Side-chain substitutions in a nanobody designed against perlwapin

The starting design is a 121-residue nanobody that sits against loops in the C-terminal half of perlwapin, from the abalone Haliotis laevigata, using all three CDRs and part of its framework. All structures and binding changes described here are computational predictions, not laboratory measurements.

Target sequence: YGPNLPGCPPGPYPRICARYCHSDRECKAGYYCCNTGCLNICVPKPKPGLCPAIRPGPCKGNVCSNDQDCPGNQKCCGKPGCRRCYRPEKPGSCPPRKYDAGVCVIYCVGDFDCPGNEKCCGSCPRRCEKPCFD

Starting nanobody: QVQLVETGGGLVQPGGSLRLSCTASGYTSDVGVANWVRQAPGKGLEWLSGISADGYDAYYVDSVKGRFTISRDNAKNTLYLQMNSLQPDDTAVYFCARQSKSDSSRGPLYWGQGTQVTVSS

Computed backbone of the complex, before any changes:
């Protein structure tokens, strides 16, 4: 059993042979069964998207250990000791600001409110836009 | 069709508080990103606040930060604006503007009819 289990993410694991799971059904919601060789273990699923660029600032320990500790689609990002929940980003950057004559409202909050590869751009109005790549 | 009804407006003394509600009616239980906007007498529309579909992220114009709090209860299809420390300059008609979930990040906003807030002695 387990030739169809995915490999586990990088990281330190106990150097033991044990089968704590045989399939994803044995893991709590948001976790999956993976194999490190002779160890089967439940690990948290990563959520889609990229962590945003995080500006340095004061922090008071971790709020989350992995993406499953964050609400909705938010990812656990940051360095150890400073981990926080952030909305995920899509690749690319927002195009240069343009004058927008529309009513100042928001149509999106984060990139994953937008279809396909579009990013959520602007302050007000805030809209989905095609990304720029350099 | 989603219809939006704002409630909770009225007359209040300076320094007072009001809680506005915006309830979506119809058979859709899902709404997307939502906004509060106001229009003071003789002025244009002023955006005040917006909130993510799941309610975890909120944004405010600087003039209301610390006084106004946007929130939502998606089980009740209701958007809220808690307004504290009201001043005469807050006198306006207050509108909610909301999108439907998922097919609507590019779709039209739905607007309510507005509720009057009057702050005077």
């Amino acid at each position: 059993y387990g030739p169809n289990l995915p490999g586990c993410p990088p990281g330190p694991y106990p150097r033991i042979c044990a089968r704590y799971c045989h399939s994803d059904r044995e893991c709590k919601a948001g976790y999956y069964c993976c194999n490190t060789g002779c160890l089967n273990i439940c690990v948290p699923k990563p959520k889609p998207g990229l962590c945003p660029a995080i500006r340095p600032g004061p922090c008071k320990g971790n709020v989350c250990s992995n993406d499953q500790d964050c609400p909705g689609n938010q990812k656990c990002c940051g360095k150890p000791g400073c981990r926080r929940c952030y909305r995920p980003e899509k690749p690319g950057s927002c195009p240069p600001r343009k004058y927008d004559a529309g009513v100042c409202v928001i149509y999106c909050v984060g990139d994953f409110d937008c279809p396909g590869n579009e990013k959520c751009c602007g302050s007000c109005p805030r809209r989905c836009e095609k990304p720029c790549f350099d | 069709q989603v219809q939006l009804v704002e409630t909770g407006g009225g007359l209040v003394q300076p320094g007072g508080s009001l809680r506005l509600s915006c309830t979506a009616s119809g058979y859709t239980s899902d709404v997307g990103v939502a906004n509060w906007v106001r229009q003071a007498p003789g002025k244009g529309l002023e955006w005040l606040s917006g909130i993510s579909a799941d309610g975890y992220d909120a944004y405010y114009v600087d003039s209301v930060k610390g006084r106004f709090t946007i929130s939502r209860d998606n089980a009740k299809n209701t958007l809220y604006l808690q307004m504290n420390s009201l001043q005469p300059d807050d006198t306006a008609v207050y509108f909610c503007a909301r999108q439907s979930k998922s097919d609507s990040s590019r779709g039209p906003l739905y607007w309510g009819q507005g509720t009057q807030v009057t702050v005077s002695s």

Residues are numbered sequentially along each chain, not by an antibody scheme. Binder V33, N35, L45, W47, Q99, L109 and W111 gather around a largely hydrophobic target stretch from V103 to V109. In CDR2, S52 and Y59 meet target V109, Y56 rests on target P71, and D57 forms a salt bridge with target R87. In CDR3, R106 pairs with target E118. Each round modifies the best design so far, called the working design.

Round 1 makes V33M in CDR1, and predicted affinity falls sharply. The valine lies against target I106, Y107, C108 and V109, whereas the methionine variant cannot be placed reliably. A longer side chain probably does not fit here.

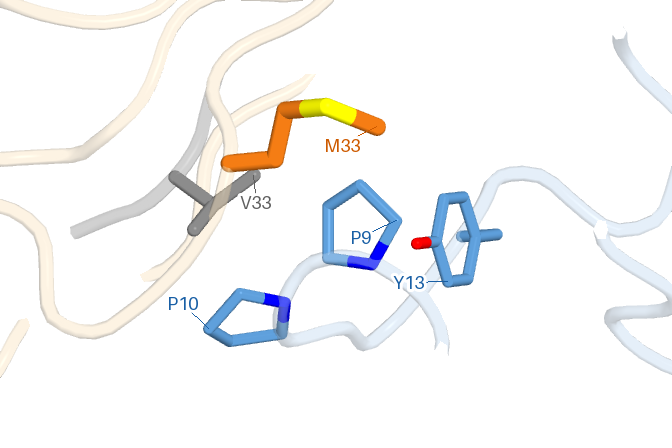
V33M with target P9, P10 and Y13; in close-ups the old side chain is gray, the new one orange and target residues blue. The close-ups each come from a single predicted structure, whose polar contacts are dashed; the discussion ignores those that don't recur across predictions.

Round 2 tries V33F, which is computed to be highly unfavorable. Again no dependable pose emerges. Both replacements are hydrophobic, which suggests that valine's compact shape matters as well as its chemistry.

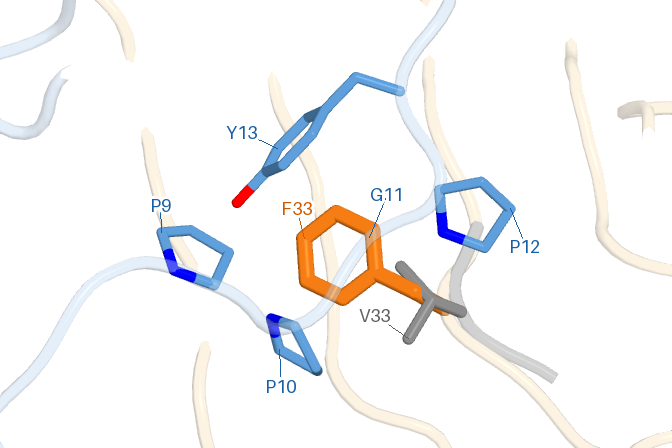
V33F with target residues P9 through Y13.

Round 3 combines S105F and L109Y, and computed binding goes down slightly. Where serine only grazes the target, phenylalanine covers target D113, C114, P115 and C128. Tyrosine keeps leucine's contacts with target V105 and Y107 and hydrogen-bonds to the target I106 backbone. Binder W111 loses target V103, however, which may offset these additions.

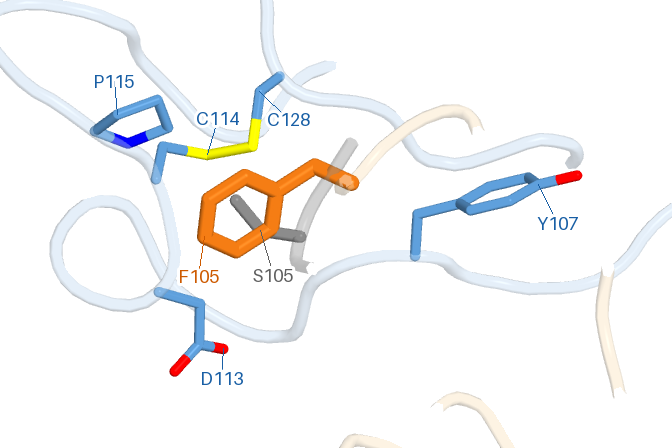
S105F with target Y107, D113, C114, P115 and C128.

With D54N in round 4, predicted binding is essentially unchanged. Aspartate brushes target G72 and asparagine has no lasting partner, so this charge seems dispensable. The substitution is not kept.

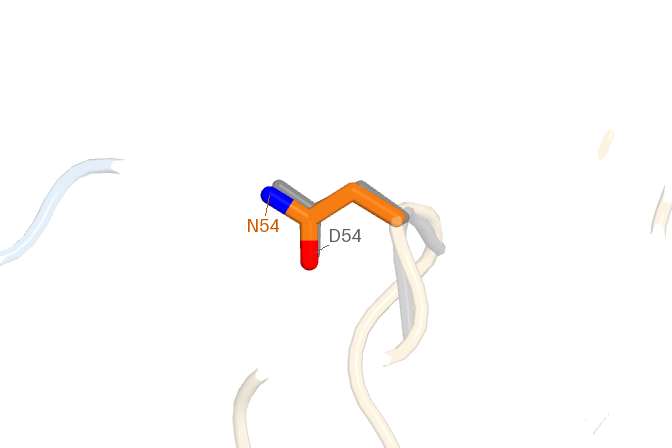
D54N, with no target residue near enough to draw.

Round 5 pairs K101R with S102G, and predicted affinity holds level. Neither CDR3 position engages the target consistently, before or after, and the working design stays as it is.

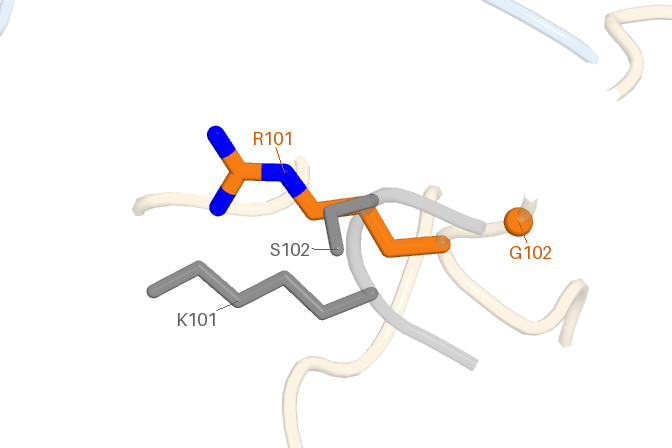
K101R and S102G, with no target residue in drawing range.

In round 6, Q99K and L109F are expected to hurt, though with some doubt. Lysine still meets target Y107, and phenylalanine still meets target V105 and Y107. Binder N35 loses its packing on target V105, but that also happens in the two neutral rounds, so the contacts offer no clear explanation.

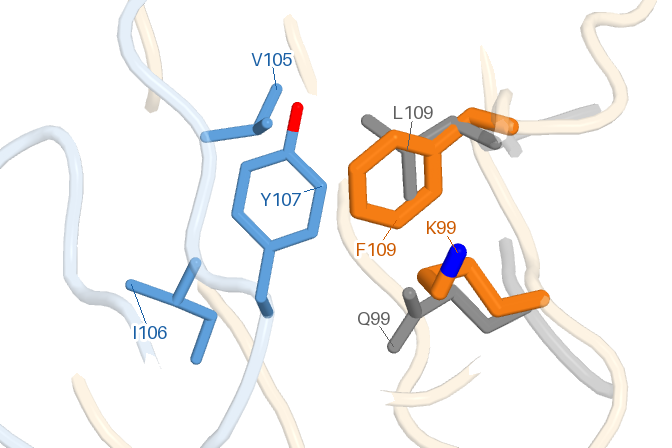
Q99K and L109F with target V105, I106 and Y107.

Round 7 introduces N35Y and Y56L, and predicted binding is much weaker. Binder N35 had touched target V105 and hydrogen-bonded to the target I106 backbone, while Y56 covered target P71. The variant has no trustworthy pose. A ring in place of the small amide could disrupt the center of the interface, but the two effects cannot be separated.

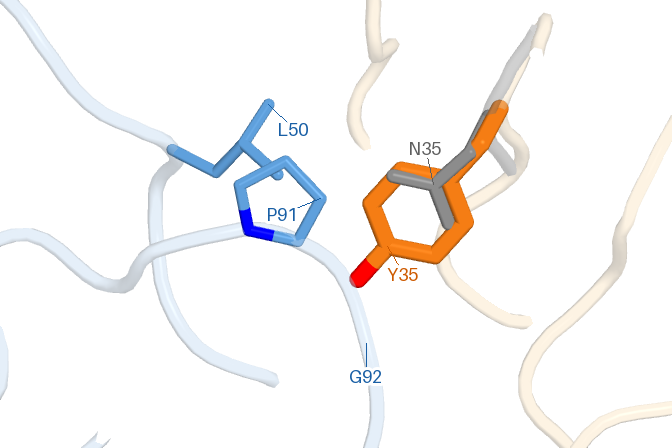
N35Y with target L50, P91 and G92.

Round 8 tests D57W with S105R, and computed binding goes down. Tryptophan cannot replace aspartate's salt bridge to target R87, and arginine adds bulk and charge where serine made only light contact. Either could be responsible, and the variant's placement is uncertain.

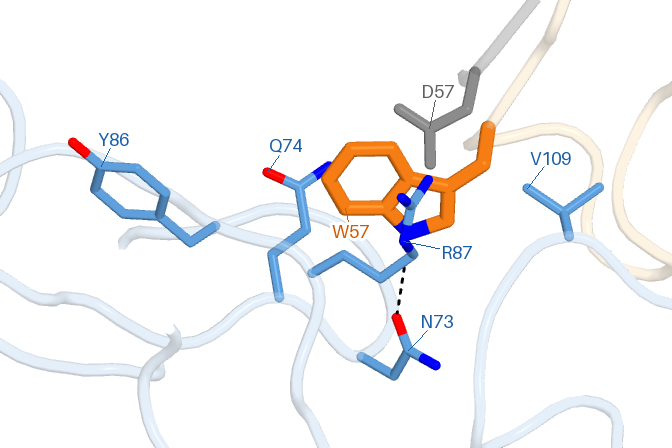
D57W with target N73, Q74, Y86, R87 and V109.

Round 9 makes Y59N and R106S, and predicted affinity rises. Binder position 59 trades packing on target V109 for a hydrogen bond to target R87, the partner of binder D57. Serine gives up the salt bridge to target E118, and binder L45 leaves target V103, so neither contact appears essential. A small polar residue may suit the space beside the target arginine better than a ring does. Both substitutions enter the working design.

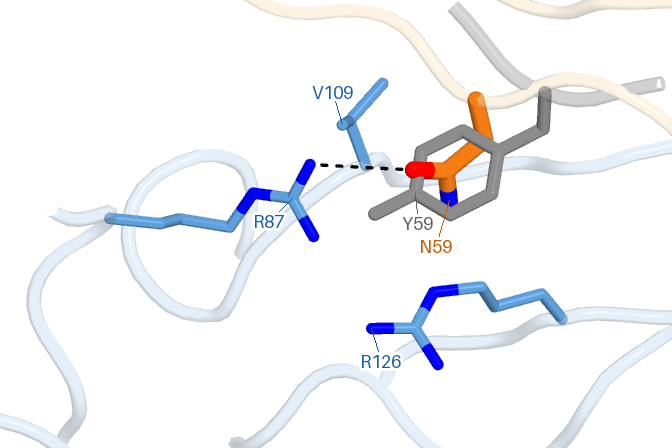
Y59N with target R87, V109 and R126.

D54H and N59Q, in round 10, leave computed binding about where it was and are not adopted. Histidine only skims target N73 and D113. Glutamine exchanges the hydrogen bond to target R87 for contact with target V109, suggesting that this bond is not required.

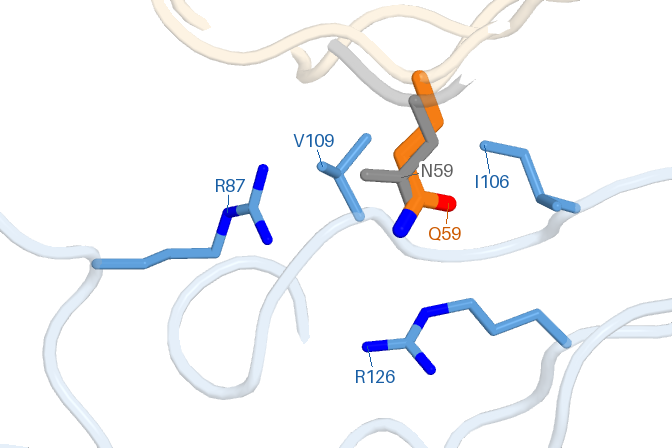
N59Q with target R87, I106, V109 and R126.

Round 11 tries D103L, which is expected to help slightly. Aspartate has no stable partner, whereas leucine lies against target D113. The gain may come from this packing, from removing a negative charge near an acidic target residue, or from both. Leucine is carried forward.

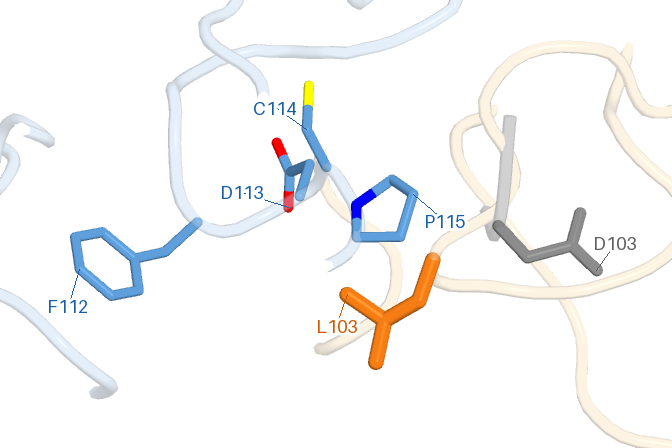
D103L with target F112, D113, C114 and P115.

In round 12, S52L and Q99V are computed to be strongly unfavorable. Serine had sat against target V109 and glutamine against target Y107, and the variant finds no convincing pose. Leucine may crowd CDR2, or the short, branched valine may fit poorly beside the target ring.

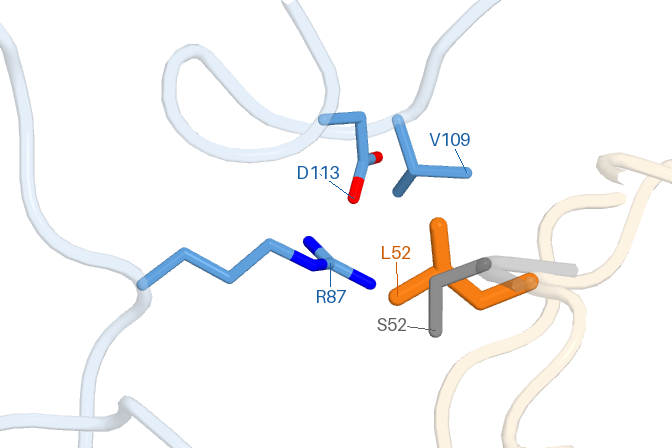
S52L with target R87, V109 and D113.

Round 13 brings A53S and K101R, with no appreciable shift in predicted affinity. Serine, like alanine, hardly reaches target D113, and binder position 101 remains unengaged. Neither is retained.

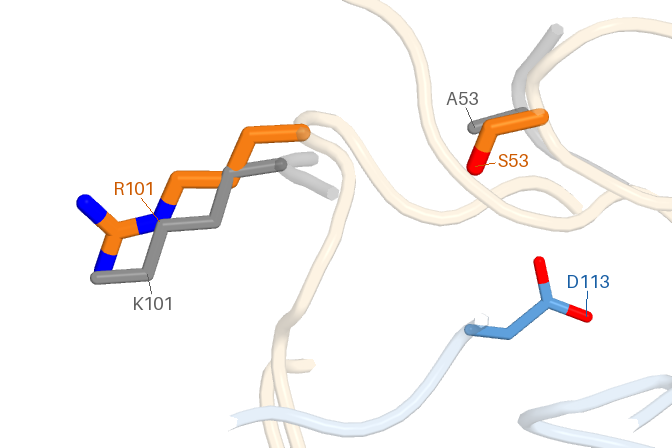
A53S and K101R with target D113.

Round 14 tests S100E alone, and it is computed to be neutral. Neither side chain holds a target contact, although neighboring binder Q99 gains a hydrogen bond to the target Y107 backbone. The working design is unchanged.

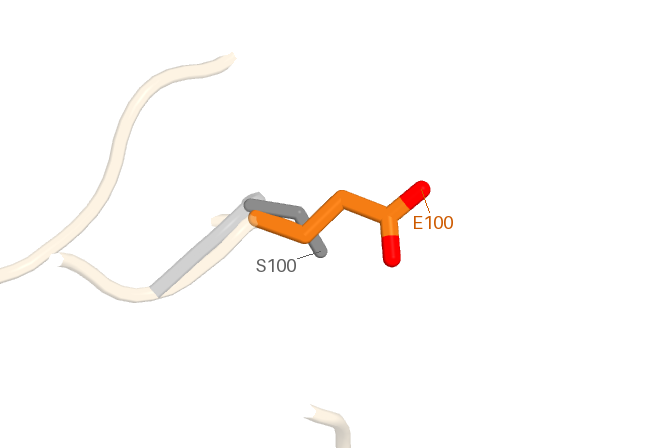
S100E, with no target residue close enough to show.

Round 15 combines N59Y with L103E, and predicted affinity falls steeply. The restored tyrosine touches target V109 but lacks the hydrogen bond to target R87. Glutamate loses leucine's packing on target D113 and returns a negative charge to that neighborhood. Both could contribute.

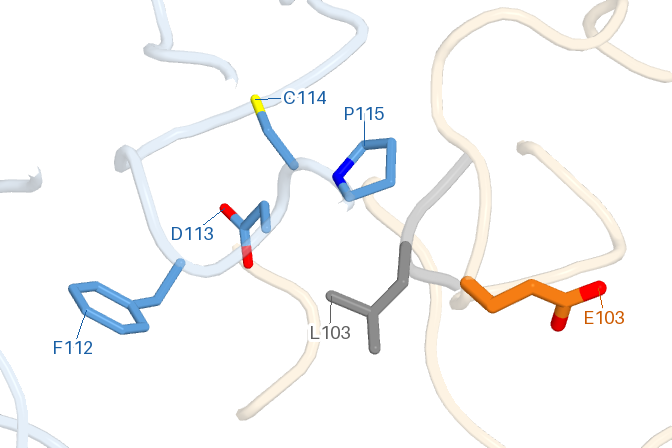
L103E with target F112, D113, C114 and P115.

With A53S and N59Y in round 16, predicted binding is far weaker. Tyrosine contacts target R87, V109 and R126 and hydrogen-bonds to the V109 backbone, while binder V33 loses a contact with target D113. Because A53S appeared harmless in round 13, tyrosine is the likely cause despite its richer contacts.

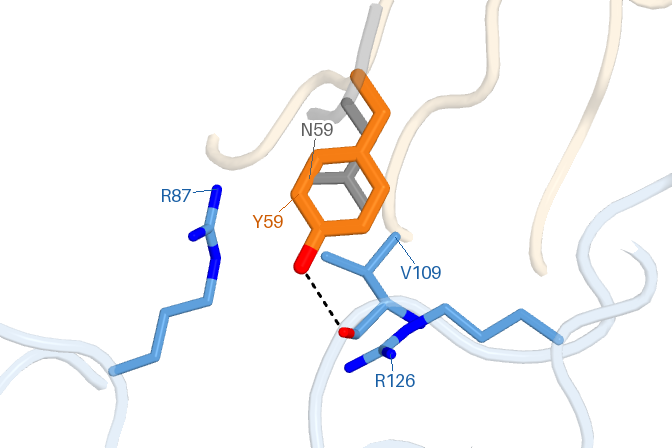
N59Y with target R87, V109 and R126.

Round 17 pairs N59Y with L103R, and computed binding goes down markedly. Tyrosine again swaps the bond to target R87 for packing on target V109. Arginine hydrogen-bonds to the target F112 backbone but sits near the like charge of target K90. With tyrosine present, any cost of that repulsion is unresolved.

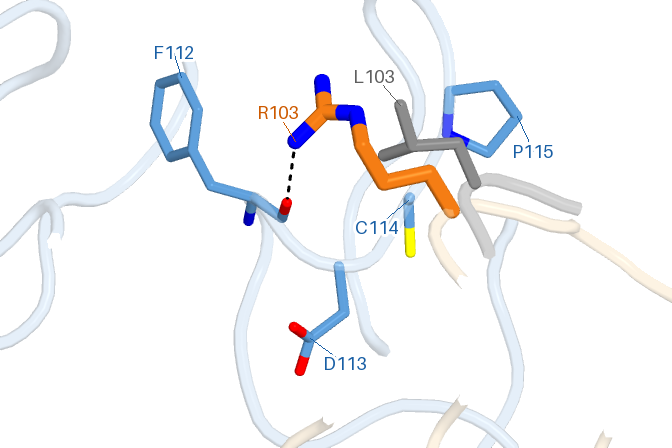
L103R with target F112, D113, C114 and P115.

Round 18 makes Q99L and S100E, and predicted binding is slightly stronger. Leucine takes over glutamine's contact with target Y107, while glutamate has no regular partner. Since S100E alone was neutral, the gain probably belongs to leucine, whose nonpolar surface suits an aromatic ring. Both join the working design.

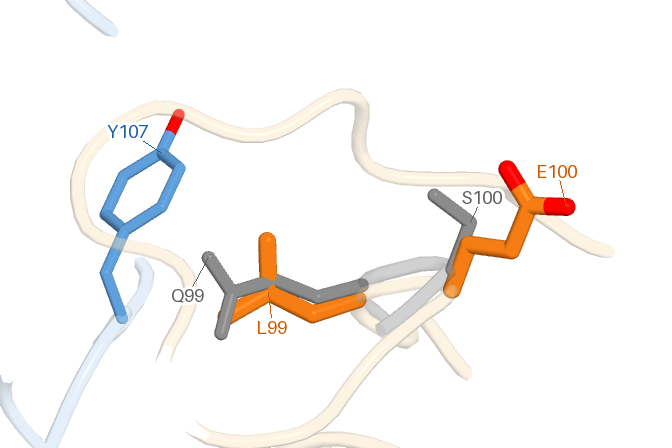
Q99L and S100E with target Y107.

In round 19, N59Y and L99Q are expected to hurt greatly. Glutamine still meets target Y107, and tyrosine contacts target V109 and even hydrogen-bonds to target R87, but binder L103 and L109 lose target D113 and V105, respectively. This variant differs from that of round 14 only by the tyrosine, which points to it as the main liability. Its bulk may shift how the nanobody sits.

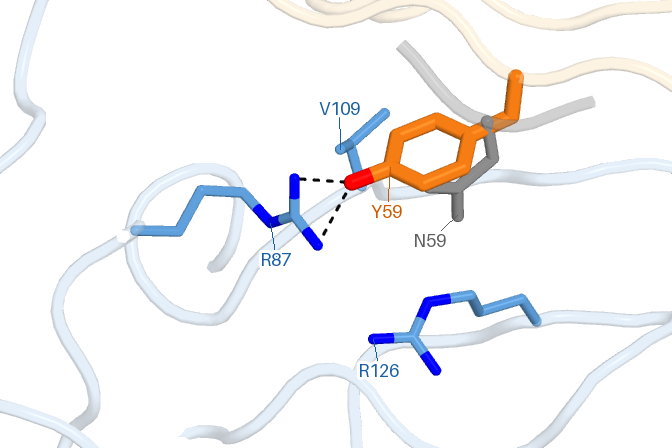
N59Y alongside target R87, V109 and R126.

The best design overall is that of round 18, carrying Y59N, Q99L, S100E, D103L and R106S. Its predicted binding is far stronger than that of the starting design, and its interface is modelled with moderate confidence.

Final nanobody: QVQLVETGGGLVQPGGSLRLSCTASGYTSDVGVANWVRQAPGKGLEWLSGISADGYDANYVDSVKGRFTISRDNAKNTLYLQMNSLQPDDTAVYFCARLEKSLSSSGPLYWGQGTQVTVSS

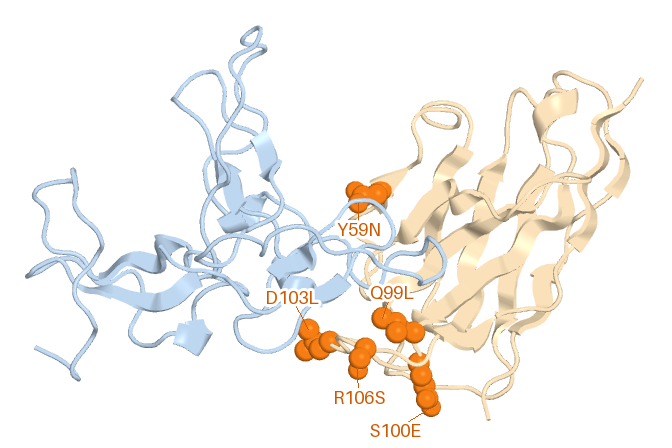
The final complex, with the target pale blue, the binder pale orange and side chains that differ from the start as orange spheres.

The predictions favor a binder that fits closely around target V103 to V109, using V33, N35, W47, S52, L109 and W111. Binder position 33 does best with compact valine, and position 35 retains an amide that bonds to the target backbone. Beside target R87, the favored arrangement is aspartate at 57 and an amide at 59, with asparagine retained and glutamine apparently tolerated. Leucines at binder positions 99 and 103 add small predicted gains against target Y107 and D113, while the substitutions tried at 53, 54 and 100 to 102 matter little.

The clearest things to avoid are larger side chains at binder position 33 and tyrosine at 59. Bulky replacements at 35, 52 and 57 are also suspect, though each was tested only alongside another substitution. On this surface, the predictions reward side chains of fitting size more reliably than they reward extra contacts.